The target is a peptidase metallopeptidase domain-containing protein from Okeania.

Target sequence: MFALLAIKNIFHPLFTLPSFVIMYDILTGLALSPNATYGYDNSITPQLQALFNNTFNYIENRTYLDFQQVDYNTAEIKISIDSNTPYLGYAYFPGDRPINSDIFLSDELLYVENQYLQQYVISHEVVHAIGLNHTVRQDSVVSEVIDLNSLNLFPTAFDLWAIETNYLISQF

Starting nanobody, numbered sequentially rather than by an antibody scheme: QLQLVESGGGLVQAGGSLRLSCTASGSTRLMGWFRQGPGKEREFVAIIGLSDGFTYYVDSVKGRFTISRDNAKNTLYLQMNSLKSEDTAVYYCAAISYSKPQKTYWGKGTRVTVSS

The predicted pose of the binder on its target:
């Protein structure tokens, strides 16, 4: 039996386009500053932290971003569990506090045996927290179309280009 | 120290065409065109990735403007067709350097005036 998992970014109300931008513009124009901070609350296990660290390292070696782990309460990207979500994870776009770039994982993700799916979900939400929306392109970790047999575990060439383009346009 | 030199600006009638060029003195990863109209803030126009060729356009120029690159000449182009008076601006070339810490470099701009 094949099940499609829905990974959804929550729209920020102030930046939701009213028209039919139905194809999703992956570039939000909301971007992290080059020296970004992240922090885990106590609910994030060492195993999940390792998967986040894989994604942060991948991105900082290939983009303008440098990530530094700090205490959860002072972090820009706050990573925690939400026990009341129908999604495996979700994240907010960069913006004004208090919810700026926060990432929430479901309790259900903790019990997913497929570590490739765990890595995919984490990469998907980190890229949202950086400021990328969904896309209809299959060559993206934020693709609307999920193929469990061919997951993009890390940002693709398209995602990396989008991360840097989003930053360039955000400065105006 | 990357240098960007724009050319191709000028006076053109509405409905006309211009081609802007920007030559970079060194390697870049991302290049684009921005513009600043009278009394307005600078806005992006079009962006292109160096190795991947991905492009992105502001909605107001889609279908009318085309960004392209000649990697051998380190030259960025903007073909502007069906020009409107609202396209009047100083056009700036921008690039992100290849190495960290990454820095955005700007040309001095080339003026485009679209007359009715």
């Amino acid at each position: 039996m094949f099940a499609l998992l829905a990974i959804k970014n929550i729209f920020h109300p102030l930046f939701t386009l009213p028209s039919f931008v139905i194809m999703y513009d992956i570039l939000t124009g909301l971007a992290l500053s080059p020296n970004a901070t992240y922090g885990y609350d106590n609910s994030i296990t060492p195993q999940l932290q390792a998967l986040f660290n894989n994604t942060f390292n991948y991105i900082e070696n290939r983009t303008y971003l440098d990530f530094q782990q700090v205490d959860y309460n002072t972090a820009e990207i706050k990573i925690s569990i939400d026990s009341n979500t129908p999604y495996l994870g979700y994240a907010y776009f960069p913006g004004d506090r208090p919810i700026n770039s926060d990432i929430f994982l479901s309790d259900e993700l903790l019990y997913v045996e497929n570590q490739y799916l765990q890595q995919y979900v984490i990469s998907h939400e980190v890229v949202h927290a950086i400021g990328l929306n969904h896309t209809v392109r299959q060559d993206s970790v934020v693709s609307e179309v999920i193929d469990l047999n061919s997951l993009n575990l890390f940002p693709t060439a398209f995602d990396l280009w989008a991360i840097e383009t989003n930053y360039l346009i955000s400065q105006f | 120290q990357l240098q960007l030199v724009e050319s191709g600006g000028g006076l053109v009638q509405a409905g006309g065409s211009l081609r802007l060029s920007c030559t970079a003195s060194g390697s870049t990863r991302l290049m684009g065109w921005f513009r600043q109209g009278p009394g307005k803030e600078r806005e992006f126009v079009a962006i292109i990735g160096l190795s991947d060729g991905f492009t992105y356009y502001v909605d107001s120029v889609k279908g009318r403007f085309t960004i392209s690159r000649d990697n051998a000449k380190n030259t960025l182009y903007l073909q502007m067709n069906s020009l409107k008076s609202e396209d009047t601006a100083v056009y700036y070339c921008a690039a992100i350097s290849y190495s960290k810490p990454q820095k955005t470099y700007w040309g001095k701009g080339t003026r485009v005036t679209v007359s009715s």

All structures and binding effects here are computed predictions, so experiments might show something different.

The first candidate makes two mutations in the binder, Leu30→Lys and Gly49→Thr, and is expected to be a much weaker binder than the start. Leu30 lies against the target's helical residues Glu164, Thr165 and Leu168, while Gly49 just grazes target Trp161. The variant cannot be placed reliably, so its contacts are unknown. Burying a charge at position 30 or crowding position 49 could each be responsible. The start remains the running best.

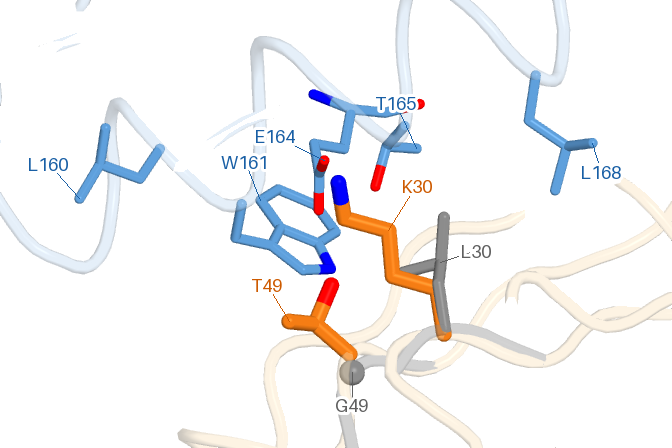
Leu30→Lys and Gly49→Thr overlaid on the earlier pose, with old side chains gray, new ones orange, and target residues including Trp161, Glu164 and Leu168 blue. In every panel, a dashed line is a polar contact in that particular model; the description keeps to bonds found in a majority of the models.

Ile47→Phe, on its own, is predicted to impair binding severely. The binder's isoleucine rests on target Thr165 and Leu168, and no dependable pose emerges with phenylalanine. Both side chains are hydrophobic, so the likely problem is shape: a long, rigid ring may not fit where a compact branched chain meets the helix.

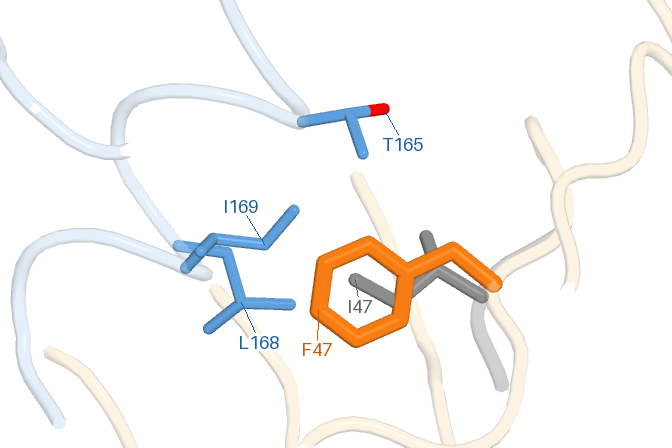
Ile47→Phe beside target Thr165, Leu168 and Ile169.

With Arg29→His and Phe54→Met, predicted binding is greatly reduced. In the running best, Arg29 forms a salt bridge with target Glu164, and Phe54 sits against target Ala157, Phe158 and Trp161. Histidine is shorter than arginine and mostly neutral, while methionine replaces a flat ring with a flexible chain. Either could be costly, but there is no trustworthy pose to inspect.

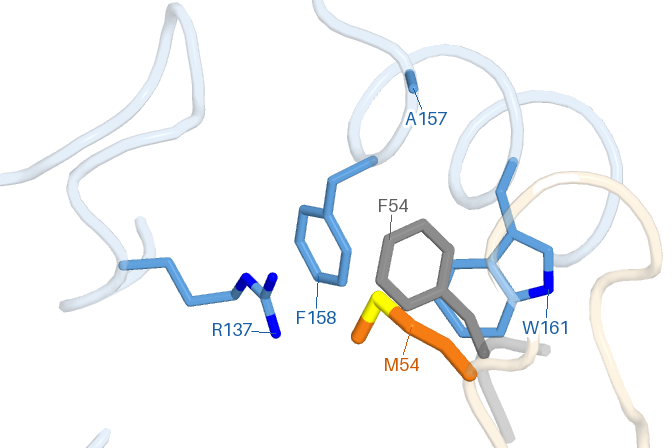
Phe54→Met overlaid on the earlier pose, near target Arg137, Ala157, Phe158 and Trp161.

Pairing Leu30→Ala with Asp52→Phe is predicted to impair binding. Alanine only brushes target Glu164, giving up leucine's packing against Thr165 and Leu168. At binder position 52, the contact moves from target Trp161 to Ala157. The loss of nonpolar surface at position 30 is a plausible cause, though the pair does not separate the two effects.

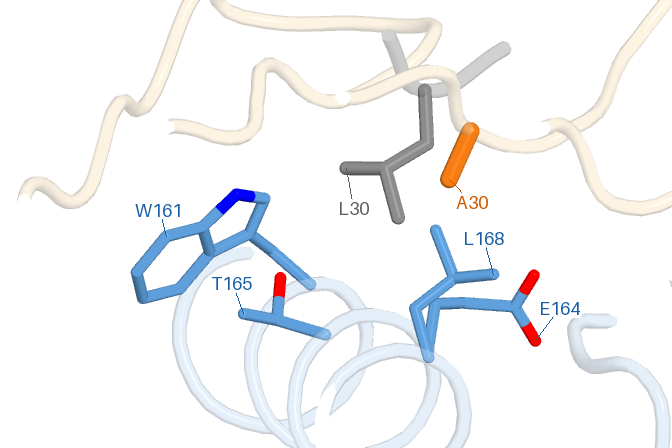
Leu30→Ala with target Trp161, Glu164, Thr165 and Leu168.

The candidate carrying Thr104→Pro is expected to be a stronger binder. Threonine touches target Leu168, whereas proline also reaches Tyr167 and Gln171. Its ring probably fits this stretch of helix more fully, and it may also stiffen the binder's loop. The gain comes despite the loss of a hydrogen bond from binder Lys100 to the backbone of target Leu65. Pro104 is carried forward in the new running best.

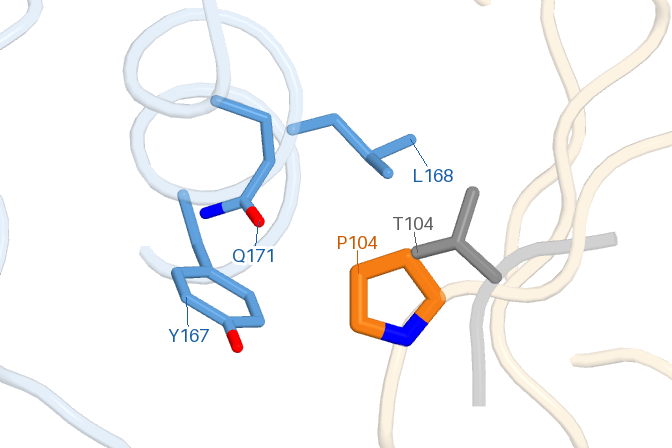
Thr104→Pro against target Tyr167, Leu168 and Gln171.

Next come Arg29→Phe and Tyr56→Phe, and predicted binding falls sharply. In the running best, Arg29 pairs with target Glu164, while Tyr56 hydrogen-bonds to target Asp25 and leans on Leu27, Trp161 and Ile169. The variant's placement is uncertain, but phenylalanine has neither the charge for the salt bridge nor the hydroxyl for the hydrogen bond. Both acidic target residues may therefore be left without their partners.

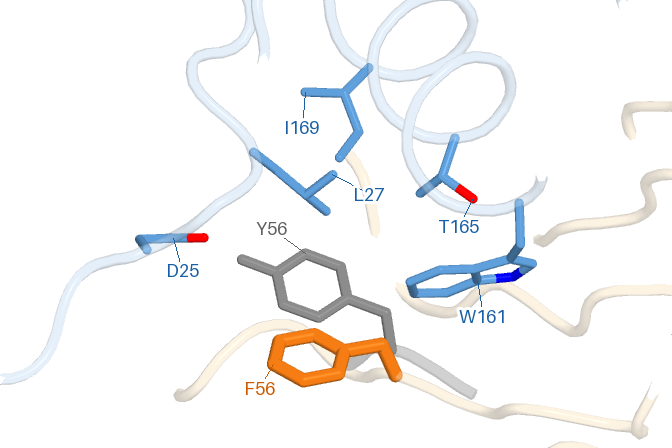
Tyr56→Phe overlaid on the earlier pose, among target Asp25, Leu27, Trp161, Thr165 and Ile169.

Ser51→Lys leaves predicted binding essentially unchanged. Neither side chain keeps a steady contact with the target, which probably explains why a longer, charged residue is tolerated. Binder Ile96 loses its contact with target Leu168 at no evident cost. The mutation is not kept from this candidate.

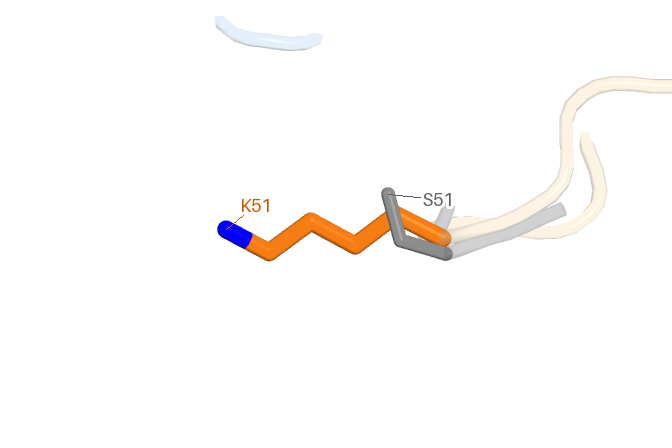
Ser51→Lys, with no target residue near enough to be drawn.

Together, Arg29→His and Gly49→Tyr are expected to give a far weaker binder. The salt bridge to target Glu164 becomes a hydrogen bond from His29, and Tyr49 presses on the same glutamate. The whole binder also shifts. Its Phe44 and Ile47 now meet target Trp161 and its Glu43 meets Met23, while its Leu30, Phe34 and Phe44 lose target Leu168, Phe172 and Ile169, respectively. A large ring in place of glycine may force this rearrangement, although the lost charge could matter too.

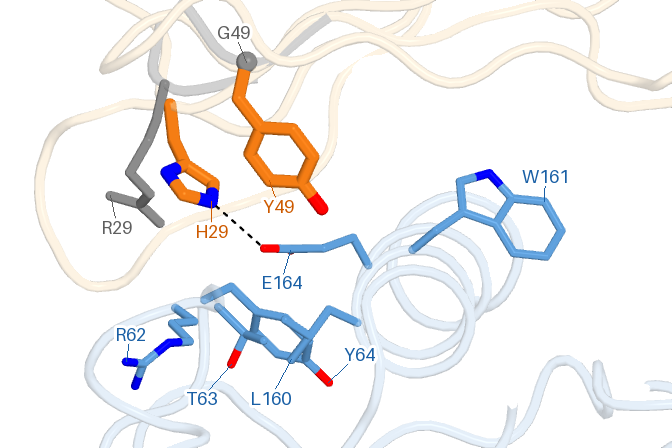
Arg29→His and Gly49→Tyr, with the old binder overlaid on the new pose, near target Thr63, Tyr64, Trp161 and Glu164.

For Gly49→His with Asp52→Glu, predicted binding is strongly reduced. His49 rests on target Trp161, which glycine only skims, and position 52 trades Trp161 for Ala157. Binder Phe54 loses its backbone hydrogen bond to Trp161, and binder Tyr56 loses its bond to target Asp25 while picking up Tyr24. Added bulk at position 49 may displace these neighbors. That would fit the threonine and tyrosine results as well, though each comes with a second mutation.

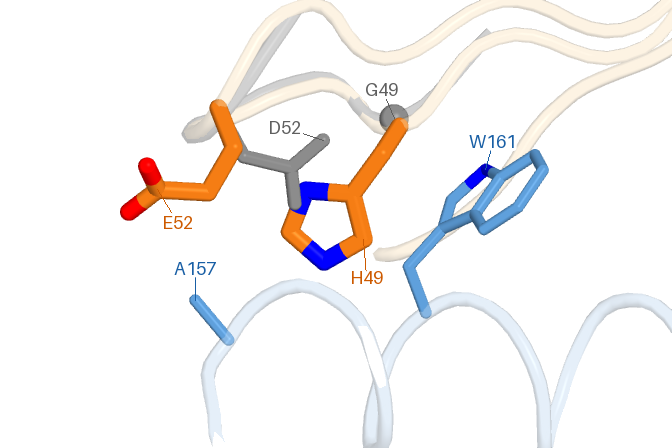
Gly49→His and Asp52→Glu beside target Ala157 and Trp161.

The combination of Leu30→Ser and Phe54→Ile is predicted to impair binding. Serine hydrogen-bonds to target Glu164 but gives up leucine's contact with Leu168. Isoleucine scarcely reaches target Ala157, whereas phenylalanine covers Ala157, Phe158 and Trp161. The pose shifts, bringing binder Arg29 against target Thr63 and Tyr64 and breaking the bond from binder Tyr56 to target Asp25. The new polar contact apparently cannot repay the lost packing, perhaps because serine and glutamate can already bond to water when apart.

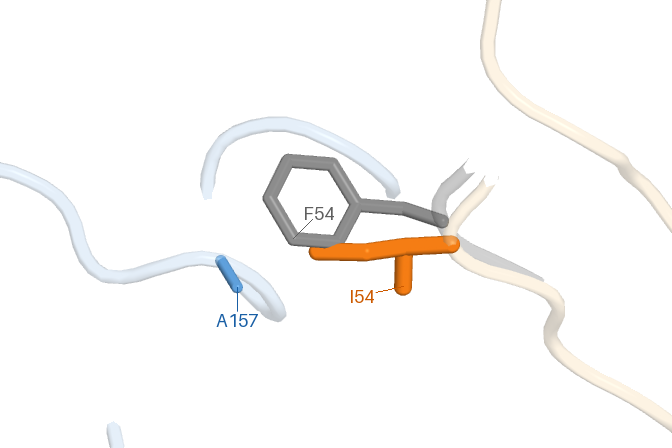
Phe54→Ile near target Ala157, with the old binder overlaid on the new pose.

With Leu30→Ile and Tyr98→Glu, predicted binding is improved. Leucine contacts target Glu164 and Leu168, and isoleucine contacts Glu164 and Thr165. Unlike lysine, alanine or serine, it keeps a nonpolar side chain of the same size, and its branching may suit the helix better. Binder position 98 has no stable target contact before or after, but an indirect contribution cannot be excluded. Both mutations join Pro104 in the running best.

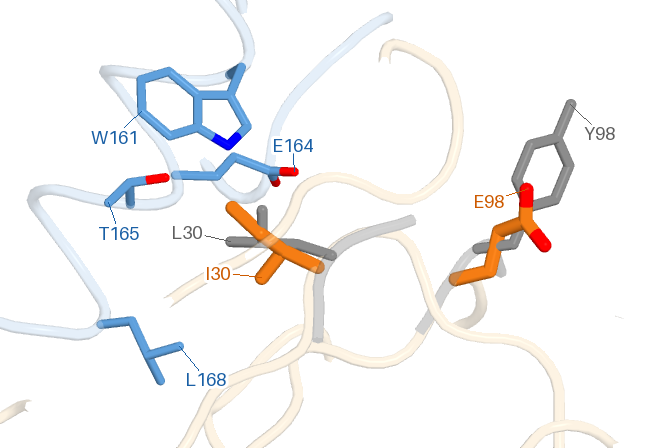
Leu30→Ile and Tyr98→Glu, with target Trp161, Glu164, Thr165 and Leu168.

Gln102→Ser plus Pro104→Ala makes little difference to predicted binding. Serine keeps glutamine's contact with target Tyr64, while alanine only lightly touches Tyr167, Leu168 and Gln171, where proline sits snugly. Either a small nonpolar residue is adequate at position 104, or the serine offsets a loss there. The running best stays as it is.

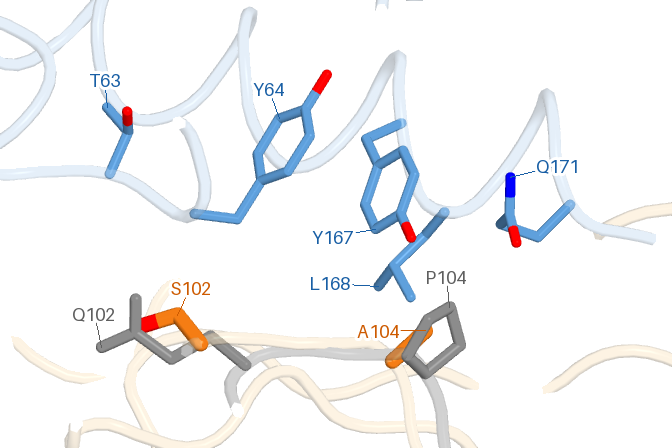
Gln102→Ser and Pro104→Ala near target Thr63, Tyr64, Tyr167, Leu168 and Gln171.

The single mutation Phe54→Gly is expected to make a much weaker binder. Packing against target Phe158 and Trp161 disappears, along with the backbone hydrogen bond to Trp161. Binder Tyr56 exchanges target Asp25 and Leu27 for Tyr24 and Phe158, and binder Phe44 loses target Ile169. Because nothing else is mutated, this candidate shows that position 54 matters in its own right. The ring likely both covers the aromatic patch and steadies its neighbors.

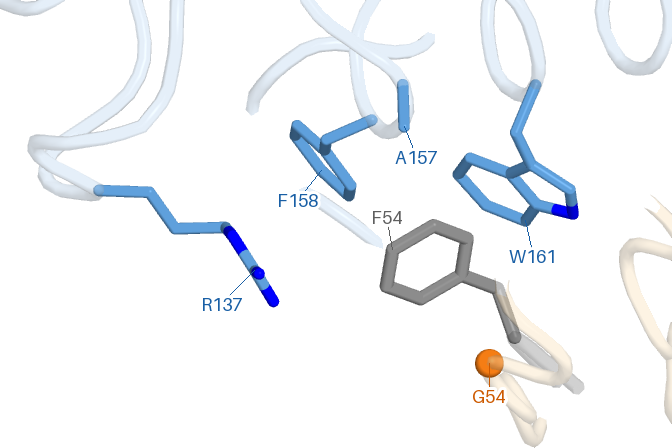
Phe54→Gly with target Arg137, Ala157, Phe158 and Trp161.

Predicted binding is reduced by Tyr56→Trp. Tryptophan still lies against target Leu27 and Trp161 and touches Asp25, but tyrosine's hydrogen bond to Asp25 and its contact with Thr165 are gone. An aromatic ring alone seems insufficient here, as the site appears to reward a hydroxyl placed within reach of the carboxylate.

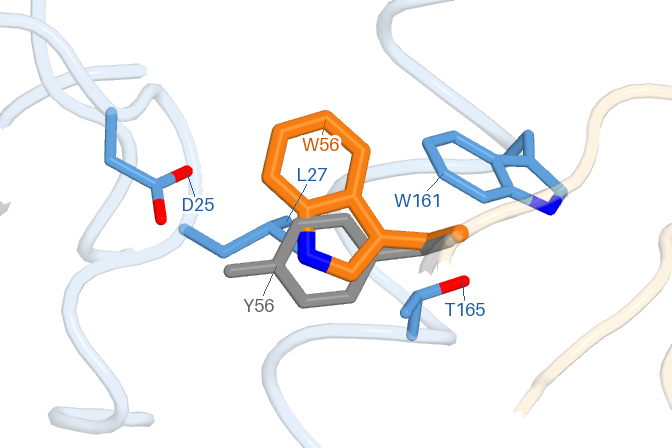
Tyr56→Trp among target Asp25, Leu27, Trp161 and Thr165.

Thr55→Ala and Pro104→Ser together are predicted to impair binding greatly. Serine retains target Gln171 but loses Tyr167 and Leu168. Position 55 swaps a faint contact with target Trp161 for one with Tyr24, and neighboring binder Tyr56 loses its hydrogen bond to target Asp25. This part of the helix may prefer nonpolar proline or alanine to polar serine or threonine, but the disturbance around Tyr56 could equally explain the result.

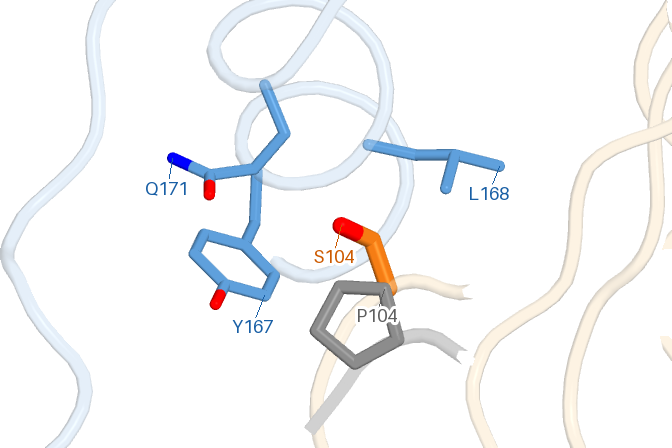
Pro104→Ser beside target Tyr167, Leu168 and Gln171.

A candidate combining Ser51→Lys and Gln102→Ser is expected to be a stronger binder. Position 51 still makes no lasting contact, and position 102 touches target Tyr64 either way, so these contacts do not explain the gain. Lys51 alone has little effect in an earlier background, which hints at Ser102 or the combination, but Ser102 is never tested alone. Both enter the running best.

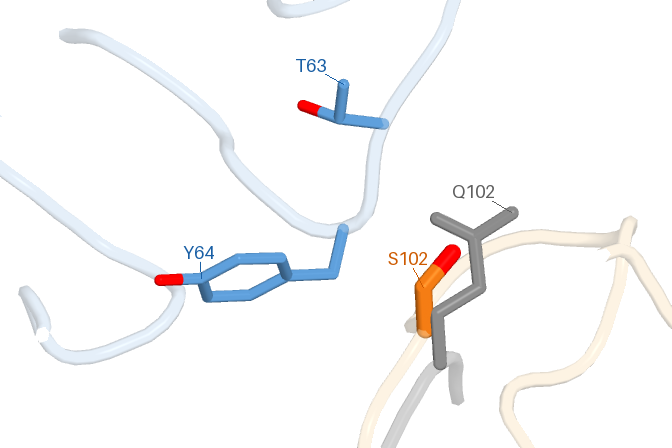
Gln102→Ser next to target Thr63 and Tyr64.

With Arg29→His and Lys103→Leu, predicted binding drops steeply. Histidine stays against target Thr63 and Glu164 and hydrogen-bonds to the latter, but it lacks arginine's salt bridge and its bond to the Thr63 backbone. Binder position 103 has no consistent target contact with either residue. Suspicion thus falls on the lost charge and reach at position 29, in line with every other candidate that replaces this arginine.

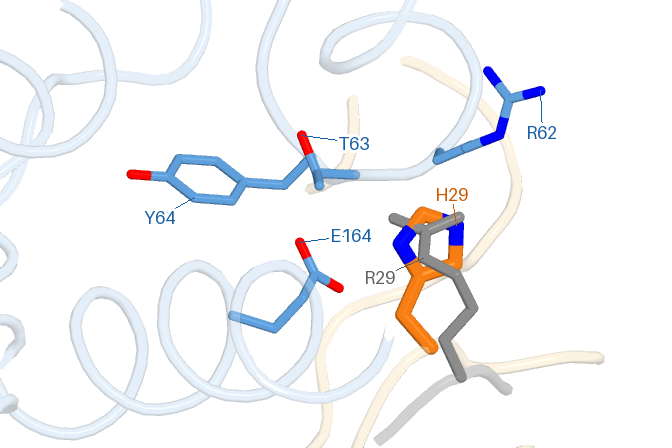
Arg29→His with target Arg62, Thr63, Tyr64 and Glu164.

Ile47→Val with Phe54→Arg is expected to yield a far weaker binder. Position 47 moves its contact from target Thr165 to Trp161. Arg54 still lies along target Ala157, Phe158 and Trp161, but it loses the backbone hydrogen bond and brings a positive charge close to target Arg137. Binder Tyr56 also parts from target Asp25. Charge repulsion is a plausible contributor, although the shorter valine may share the blame.

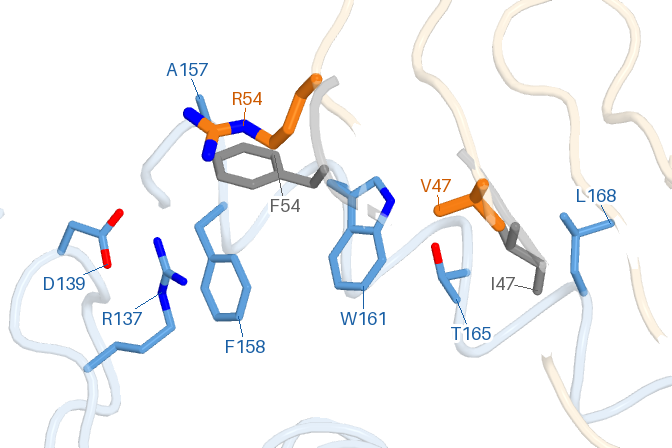
Ile47→Val and Phe54→Arg amid target residues including Arg137, Phe158, Trp161 and Thr165.

The best design overall carries Leu30→Ile, Ser51→Lys, Tyr98→Glu, Gln102→Ser and Thr104→Pro. It is expected to be a much stronger binder than the start, and its interface is modelled with confidence.

Final sequence: QLQLVESGGGLVQAGGSLRLSCTASGSTRIMGWFRQGPGKEREFVAIIGLKDGFTYYVDSVKGRFTISRDNAKNTLYLQMNSLKSEDTAVYYCAAISESKPSKPYWGKGTRVTVSS

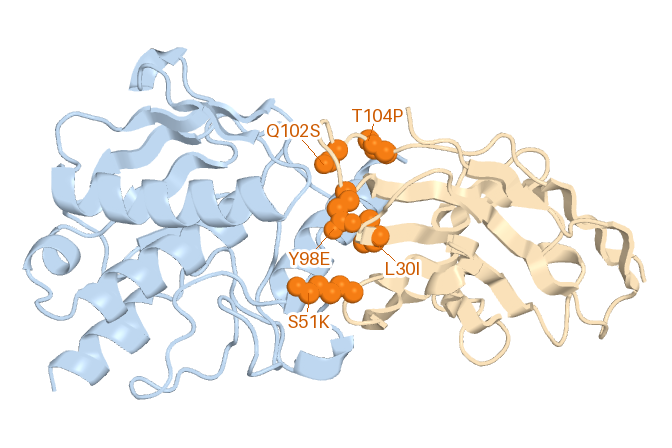
The final complex, with the target pale blue, the binder pale orange, and side chains that differ from the start as orange spheres.

Against this target, the predictions favor a closely fitted hydrophobic surface along the stretch from Ala157 to Phe172. On the binder, that means phenylalanine at 54 for target Phe158 and Trp161, medium-sized branched side chains such as isoleucine at 30 and 47, and proline at 104 for target Tyr167, Leu168 and Gln171. Binder Phe34, Arg42, Phe44, Ile96 and Trp106 complete the packing, though no mutation tests them.

The predictions also favor polar partners for the target's acidic residues: binder Arg29 for Glu164 and binder Tyr56 for Asp25. Binder Lys100, also untested, pairs with target Asp66. Serine suffices at binder position 102, and positions 51 and 98 can accept a charge.

The changes to avoid, on these predictions, are a large ring at binder position 47, removal of the ring at 54 and loss of the hydroxyl at 56. Paired mutations argue, less directly, against anything larger than glycine at 49, a small or polar residue at 30, a neutral one at 29, serine at 104 and a positive charge near target Arg137.